# Editing an antibody Fv against a DUF2007 domain-containing protein

The target is a DUF2007 domain-containing protein from Streptosporangiales.

Target sequence: MDAIMMLGWLLEHDVNALIRVDAERGGIRPWTFHASGGPQDDRWTVRADAYSAEECLQQVRKALRAHGLDLPEQGS

Starting heavy (HC) and light (LC) chains, each numbered sequentially: VH: QVHLQQSGAELLRPGTSVKMSCKASGYTFTDQDIGWTKQRPGHGLEWIGDINAYADVINYNEKFKGKATLTADKSSSTAYMQFSSLTSEDSAIYYCARPPYVLLVDGTTSYWGQGTSVTVSS VL: DIILTQDELSNPVTSGESVSISCRSSKSLLDDFGDNLLNWFLQRPGQSPQLLIYLASNRASGVSDRFSGSGSGTDFTLEISRVKAEDVGVYYCQQTRHAPLTFGGGTKLEIK

Here is the predicted structure of the unmutated complex.
Amino acid sequence: MDAIMMLGWLLEHDVNALIRVDAERGGIRPWTFHASGGPQDDRWTVRADAYSAEECLQQVRKALRAHGLDLPEQGS
Amino acid sequence: QVHLQQSGAELLRPGTSVKMSCKASGYTFTDQDIGWTKQRPGHGLEWIGDINAYADVINYNEKFKGKATLTADKSSSTAYMQFSSLTSEDSAIYYCARPPYVLLVDGTTSYWGQGTSVTVSS
Amino acid sequence: DIILTQDELSNPVTSGESVSISCRSSKSLLDDFGDNLLNWFLQRPGQSPQLLIYLASNRASGVSDRFSGSGSGTDFTLEISRVKAEDVGVYYCQQTRHAPLTFGGGTKLEIK
């Protein structure tokens, strides 16, 4: 699953999300994922910092699964 | 339960080397970094470096490049740190930790080993 | 390297009082997401460090609501209300915004 498809899926599931590269971190975990969701009175948030886009997406899967969201596998 | 078990105290001569271990349990070892920190009385805490076993990425504090070598064994869920050319300035407690800056979710915390005391006799 | 400066507490604290511990950074720790990449740790006598606060203001799991973190950019504060004997130890701030990761010098809390 590429990042654009993942963001589209998250939008469809009412999840706010960002993926970015922070070049100023000197190469230490420059890939960052932020997300938030849930009811207004019980919002959850997650942040992951990773060395690669692949690692970042793996961390995203774990964070979202903890909130009942299972990202679809590649190849759909 | 997440647990980091470090190897025992070391008493060493100057000019030798030491390799210490940090065995992780209670989580998937490749999911998180292991970071290493030096603590000397009067010098506080110094970050040595991190190792990420999933991405095979190692980041060192420049002060410790050439001095410290970080490795990991995925099959035993164990991280290692080796120090070379020991001097009295290397006498310290060394901690391994699963740091709180790779994945931050509700319920976030960090996990630290108990520390390995290294004494270099001069 | 980013220098984190922590002030010393001038006197031991009376149990039940509130105390504030400061941490000042030589560079801003605020990232483009609006997060301040600063952690607070407590190291009790003879123990490993324990995370108290992450992202400047979020309490770690299992940490009492007597602990609160605030501040942004270069100036940060850890507040401890109704200080107890179990709060004795050294408090460290840590930045993770820029390599190398650095810690403050520590602030020792003692109870009278």

All structures and outcomes here come from comparing computed interfaces, not from measurement.

## Round 1: HC Leu103→Ile

Should I prioritize HC Leu103→Ile when choosing binders to make?

Prediction: No particular reason; binding is about unchanged. In CDR-H3, leucine rests against target Ala48, while isoleucine meets target Gln59 instead. Trading one hydrophobic contact for another seems to even out, so the starting design stays.

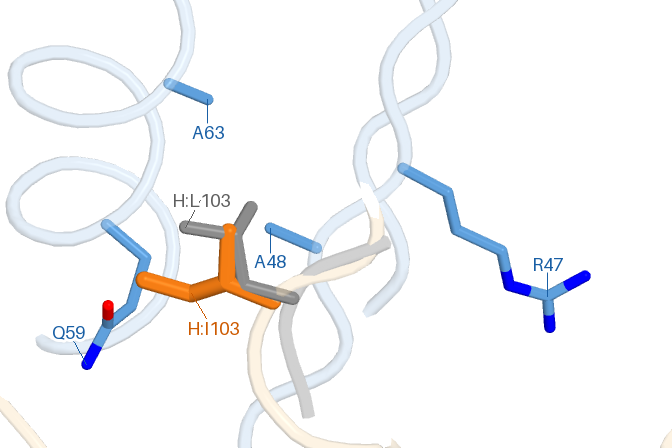
HC Leu103→Ile near target Ala48 and Gln59, with the old side chain gray, the new one orange and target residues blue. Here and below, any dashes link polar atoms that lie close in one sampled model; the description keeps to bonds found in a majority of the models.

## Round 2: HC Tyr54→Trp

Is HC Tyr54→Trp affinity-enhancing, affinity-reducing or affinity-neutral?

Prediction: Affinity-neutral. This CDR-H2 tyrosine hydrogen-bonds to target Glu54 and Gln58 and lies against Glu55 and Gln58. Tryptophan touches all three but forms neither bond, suggesting that those bonds are dispensable.

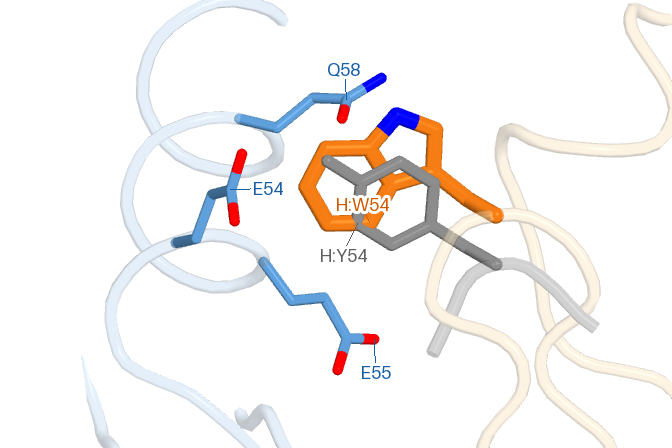
HC Tyr54→Trp beside target Glu54, Glu55 and Gln58.

## Round 3: HC Ala55→Met

Can I order HC Ala55→Met without worrying about losing binding?

Prediction: Yes, binding should hold steady. The CDR-H2 alanine only grazes target Glu55, whereas the longer methionine lies against Glu54 and Glu55. Any benefit may be offset by the loss of HC Asp31's backbone hydrogen bond to target Gln59.

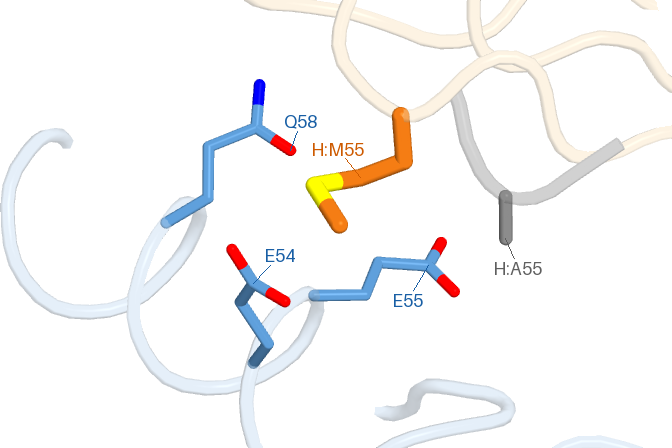
HC Ala55→Met with target Glu54, Glu55 and Gln58.

## Round 4: HC Leu103→Val and HC Gly107→Lys

I need a binder at least as good as the best design so far. Does HC Leu103→Val with HC Gly107→Lys clear that bar?

Prediction: Yes, it roughly matches it. Valine gives up target Ala48 and forms a backbone hydrogen bond with Arg47, while position 107 has no lasting contact either way. HC Val102 loses target Arg29 and Asp49, and HC Val105 loses target Val46, so CDR-H3 appears to rearrange at little net cost.

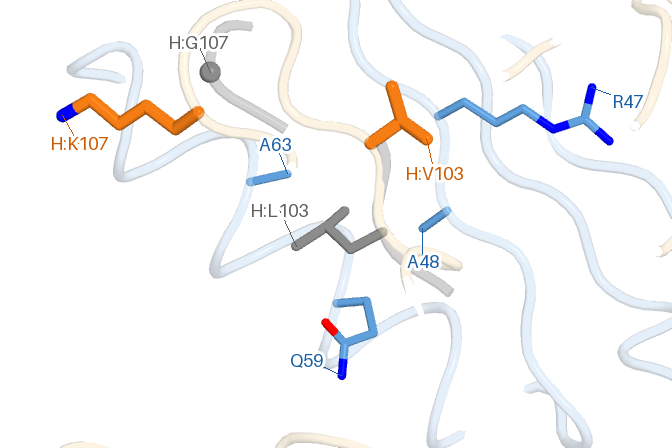
HC Leu103→Val and HC Gly107→Lys, with target Arg47, Ala48, Gln59 and Ala63.

## Round 5: HC Tyr54→Phe

Does HC Tyr54→Phe deserve priority?

Prediction: Not especially; binding stays about level. Removing the hydroxyl removes both hydrogen bonds, and the ring keeps only its contact with target Gln58. Again, tyrosine's polar contacts seem to add little.

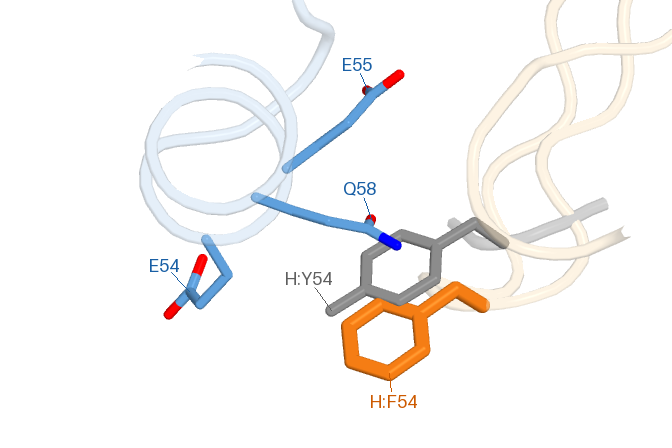
HC Tyr54→Phe near target Glu54, Glu55 and Gln58.

## Round 6: HC Leu103→Tyr

How would you categorise HC Leu103→Tyr?

Prediction: Affinity-neutral. The residue leaves target Ala48 to lie against Arg47 and bond with its backbone. The backbone bond to target Asp49 passes from HC Val102 to HC Tyr101. The loop apparently slides along the target strand, which may explain its tolerance of a bulkier residue.

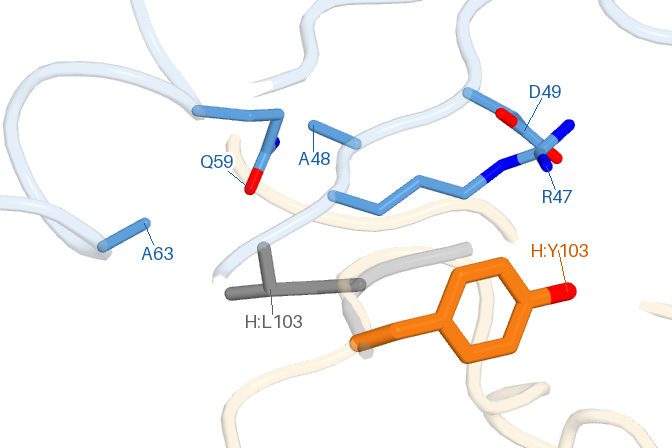
HC Leu103→Tyr with target Arg47, Ala48 and Asp49.

## Round 7: HC Val102→Arg

Can I order HC Val102→Arg without risking binding?

Prediction: No, binding likely drops. The CDR-H3 valine sits against target Arg29 and shares a backbone hydrogen bond with Asp49. The arginine variant has no reliable modelled placement, so its contacts are unknown. A long, positive side chain beside target Arg29 could bring crowding and repulsion.

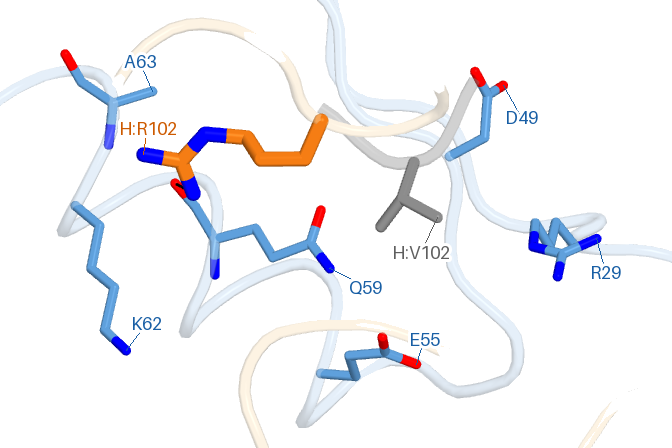
HC Val102→Arg near target Arg29, Asp49 and Glu55.

## Round 8: HC Asp106→Ser

Is HC Asp106→Ser at least as good as the best design so far?

Prediction: Yes, it is about equal. This CDR-H3 aspartate only brushes target Trp44 and Thr45, and serine makes no consistent contact. The charge seems unimportant at this edge of the interface.

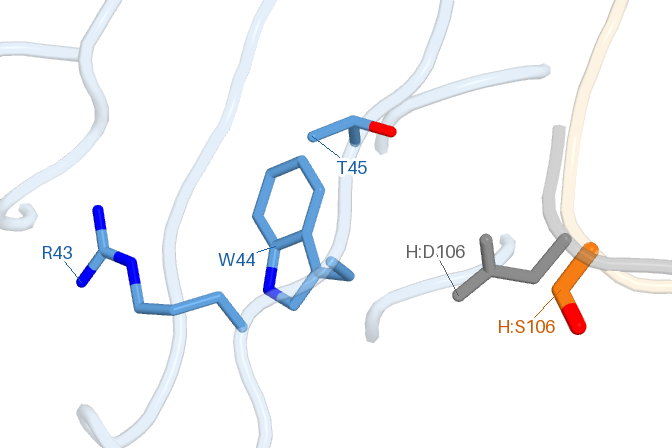
HC Asp106→Ser beside target Arg43, Trp44 and Thr45.

## Round 9: HC Tyr54→Lys

Should HC Tyr54→Lys move up my list?

Prediction: No particular reason; binding hardly changes. Lysine keeps a hydrogen bond to target Gln58 but loses the ring's packing, and HC Asn59 loses its bond to target Tyr51. Although target Glu54 and Glu55 are nearby, the positive charge forms no salt bridge.

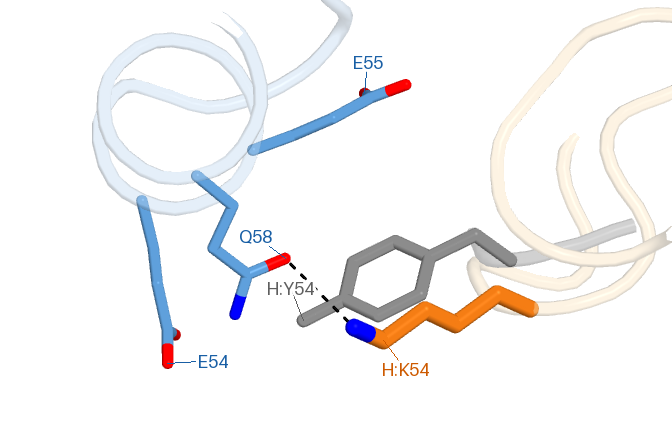
HC Tyr54→Lys with target Glu54, Glu55 and Gln58.

## Round 10: HC Asp106→Pro

Does HC Asp106→Pro enhance affinity, reduce it or leave it alone?

Prediction: It is affinity-neutral. Proline skims target Thr45, much as aspartate does, and HC Leu103 gains contact with target Ala63. The position appears to accept even a residue that restricts the backbone.

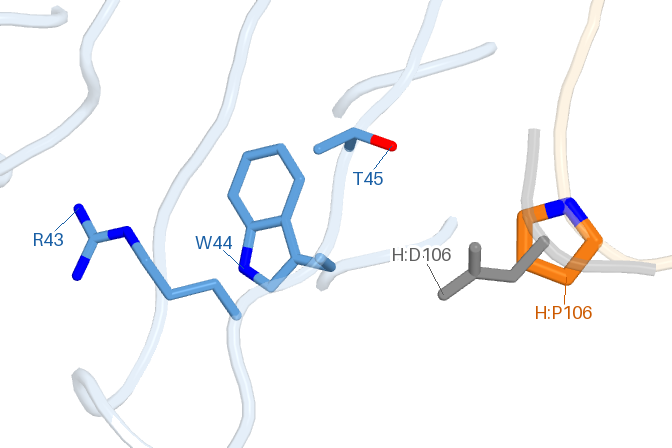
HC Asp106→Pro near target Arg43, Trp44 and Thr45.

## Round 11: LC Asp35→Asn

Is LC Asp35→Asn safe to order?

Prediction: No, binding probably falls. This CDR-L1 aspartate forms a salt bridge with target Arg47 and a hydrogen bond with His34. The variant cannot be placed on the target with confidence. Since asparagine is similar in size but neutral, the missing charge is the likely cause.

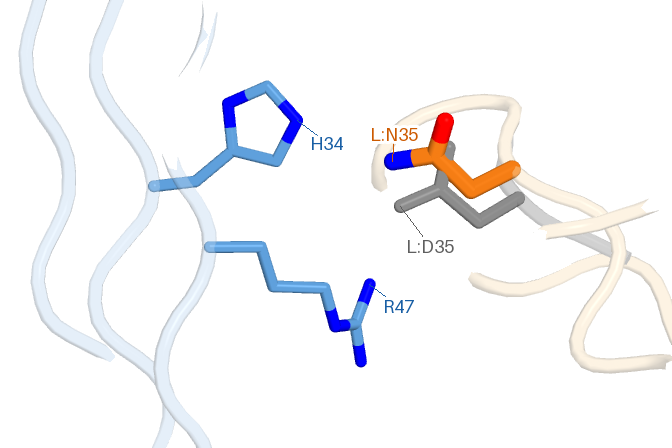
LC Asp35→Asn beside target His34 and Arg47.

## Round 12: HC Gln32→Asn

Does HC Gln32→Asn meet the standard of the best design so far?

Prediction: Yes, it comes out about even. The CDR-H1 glutamine scarcely reaches target Gln59, and the shorter asparagine holds no contact. There seems to be little to lose here.

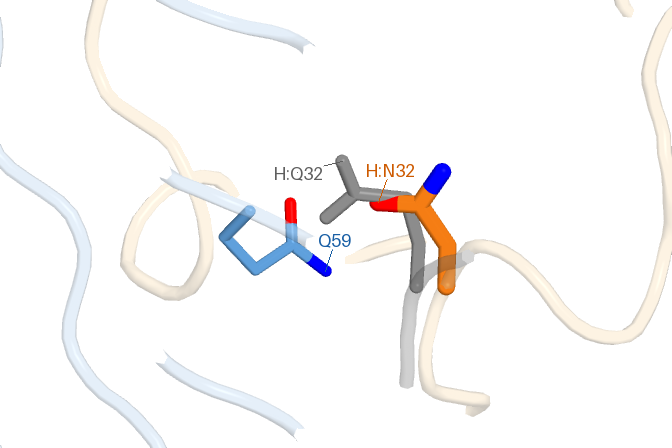
HC Asp31's neighbor, edited as HC Gln32→Asn, near target Gln59.

## Round 13: HC Asp33→Gln

Should I prioritize HC Asp33→Gln?

Prediction: No, deprioritize it; binding falls. This CDR-H1 aspartate pairs with target Arg29 but also sits near the like-charged Glu55. Neutral glutamine would remove both attraction and repulsion, and the resulting complex is too uncertain to read. The salt bridge probably outweighs the repulsion, and the starting design remains the best so far.

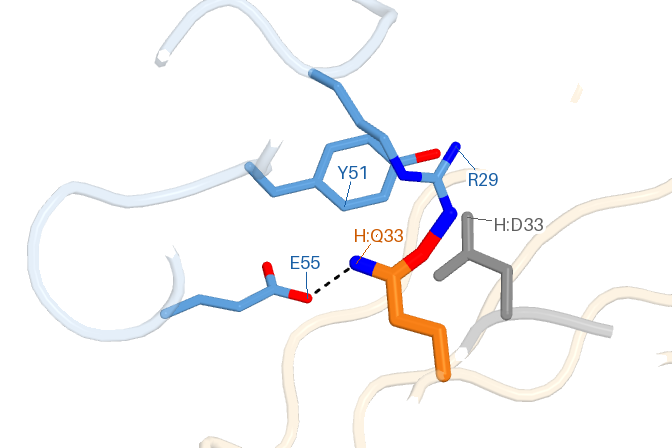
HC Asp33→Gln with target Arg29, Tyr51 and Glu55.

## Round 14: HC Tyr54→Asn and LC Phe33→Ser

Which category fits HC Tyr54→Asn together with LC Phe33→Ser?

Prediction: Affinity-enhancing, and both edits carry forward. In CDR-L1, phenylalanine covers target Leu18, Arg20, Thr32 and His34. Serine keeps Arg20 and His34 and adds a hydrogen bond to the histidine, while LC Asp31 gains contact with target Arg20. HC Asn54 merely grazes target Gln58, and HC Asn52 loses its bond to target Glu55. Removing a bulky ring may let CDR-L1 settle better, but neither edit is tested alone, so neither can take the credit.

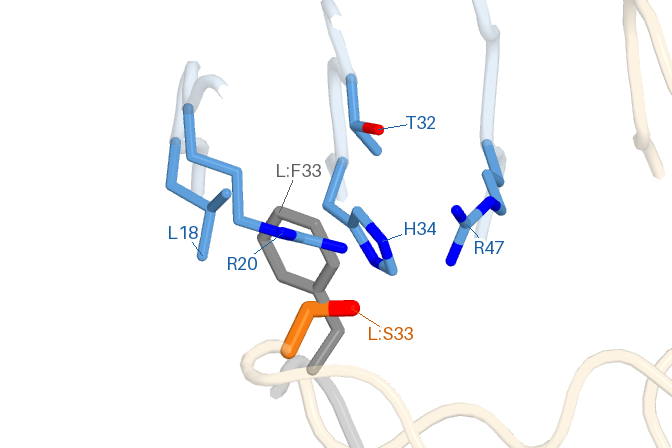
LC Phe33→Ser with target Leu18, Arg20, Thr32 and His34.

## Round 15: HC Asn59→Glu

Can I order HC Asn59→Glu and keep the binding of the best design so far?

Prediction: Yes, binding should hold. Both residues lie against target Tyr51 from CDR-H2, and HC Trp47 picks up contact with target Ile28. The added charge finds no partner, which may be why nothing is gained. The edit is not kept.

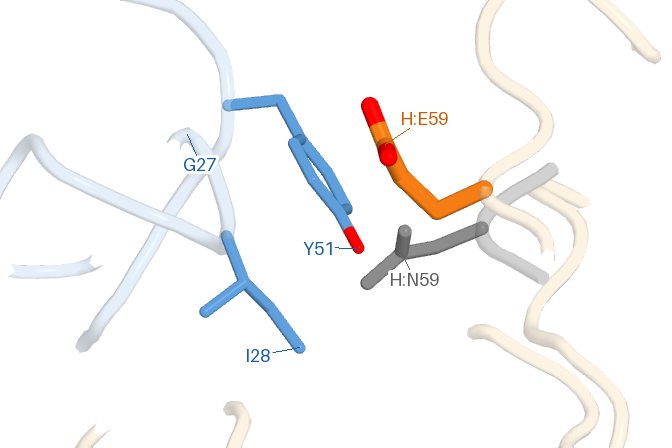
HC Asn59→Glu near target Gly27, Ile28 and Tyr51.

## Round 16: LC Ser33→Ile

Does LC Ser33→Ile clear the bar set by the best design so far?

Prediction: Yes, it surpasses it and carries forward. Isoleucine gives up serine's hydrogen bond but still touches target Arg20 and His34, and it reaches Leu18. LC Asp32 gains a salt bridge with target Arg20, though it also nears the like-charged Asp22, and LC Asp35 loses its bond to target His34. Hydrophobic contact with the leucine and the new charge pair plausibly outweigh these costs.

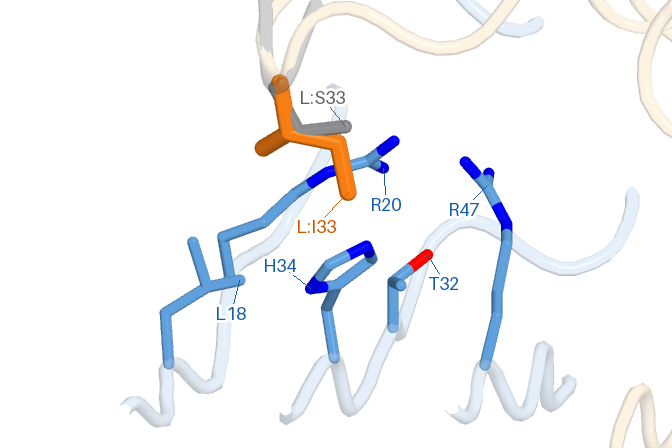
LC Ser33→Ile beside target Leu18, Arg20 and His34.

## Round 17: HC Leu104→Ile

Is HC Leu104→Ile worth prioritizing?

Prediction: Yes, binding rises, and the edit carries forward. Both CDR-H3 residues lie against target Arg47 and bond with its backbone. HC Leu103 regains target Ala48, while HC Val105 loses target Val46 and Ala63, and HC Asp106 loses target His67. These contacts do not clearly explain the gain. Isoleucine branches close to the backbone and favors extended conformations, which may suit pairing with the target strand.

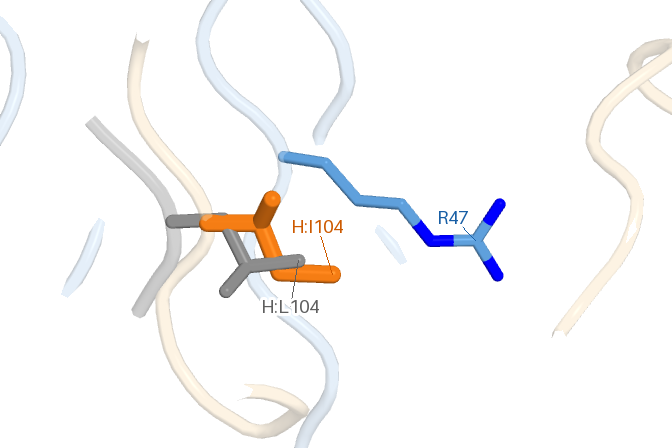
HC Leu104→Ile next to target Arg47.

## Round 18: HC Pro99→Val and HC Tyr101→Asn

How would you categorise HC Pro99→Val with HC Tyr101→Asn?

Prediction: Affinity-reducing, so the pair is dropped. In CDR-H3, proline has no lasting contact and tyrosine only skims target Arg29 and Asp49. Valine now meets Arg29, while asparagine hydrogen-bonds to Arg29, Glu55 and the Asp49 backbone. However, HC Val102 loses target Arg29 and Asp49, and HC Leu103 moves from target Ala48 to Arg47. A similar shift is harmless in round 6, so it is an incomplete explanation. Losing proline's rigidity may matter, but the two effects cannot be separated.

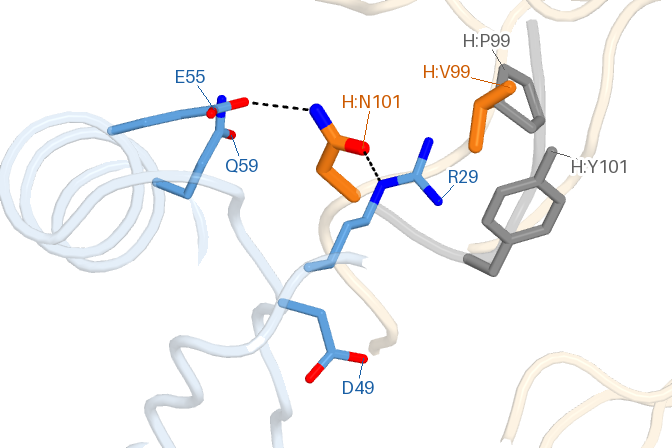
HC Pro99→Val and HC Tyr101→Asn near target Arg29, Asp49 and Glu55, with the old binder overlaid on the new pose.

## The resulting design

The best design overall comes from round 17 and carries HC Tyr54→Asn, HC Leu104→Ile and LC Phe33→Ile, reached by way of serine. It is predicted to bind far better than the starting design, with moderate confidence in the modelled interface.

Final sequence: VH: QVHLQQSGAELLRPGTSVKMSCKASGYTFTDQDIGWTKQRPGHGLEWIGDINANADVINYNEKFKGKATLTADKSSSTAYMQFSSLTSEDSAIYYCARPPYVLIVDGTTSYWGQGTSVTVSS VL: DIILTQDELSNPVTSGESVSISCRSSKSLLDDIGDNLLNWFLQRPGQSPQLLIYLASNRASGVSDRFSGSGSGTDFTLEISRVKAEDVGVYYCQQTRHAPLTFGGGTKLEIK

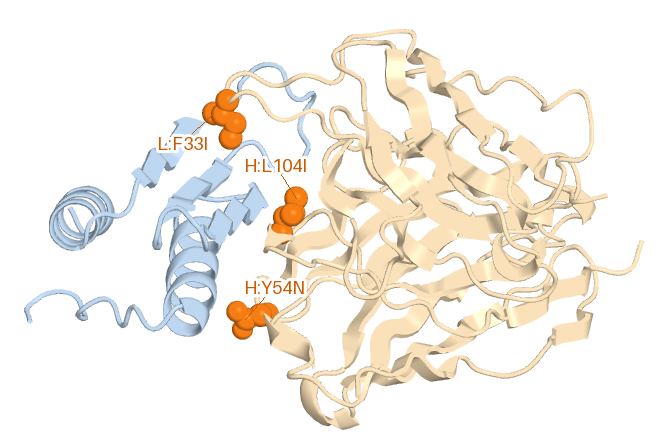
The whole final complex, with the target pale blue, the binder pale orange and side chains that differ from the start as orange spheres.

## What does this target want from a binder?

The predictions favor acidic side chains facing the target's arginines. HC Asp33 and HC Asp50 pair with target Arg29, LC Asp31 and LC Asp35 with Arg47, and LC Asp31 and LC Asp32 with Arg20. HC Asp31 with target Lys62 and LC Arg97 with target Asp22 add further charge pairs.

They also favor a hydrophobic CDR-H3 stretch that bonds backbone to backbone with target Arg47 and Asp49, with valine at HC 102 and isoleucine at HC 104. At LC 33, isoleucine against target Leu18 and His34 does better than serine. HC 54, 103 and 106 tolerate varied side chains, and a larger residue at HC 55 brings no predicted gain.

The predictions argue against neutralizing HC Asp33 or LC Asp35, placing arginine at HC 102, or combining HC Pro99→Val with HC Tyr101→Asn, despite that pair's new hydrogen bonds.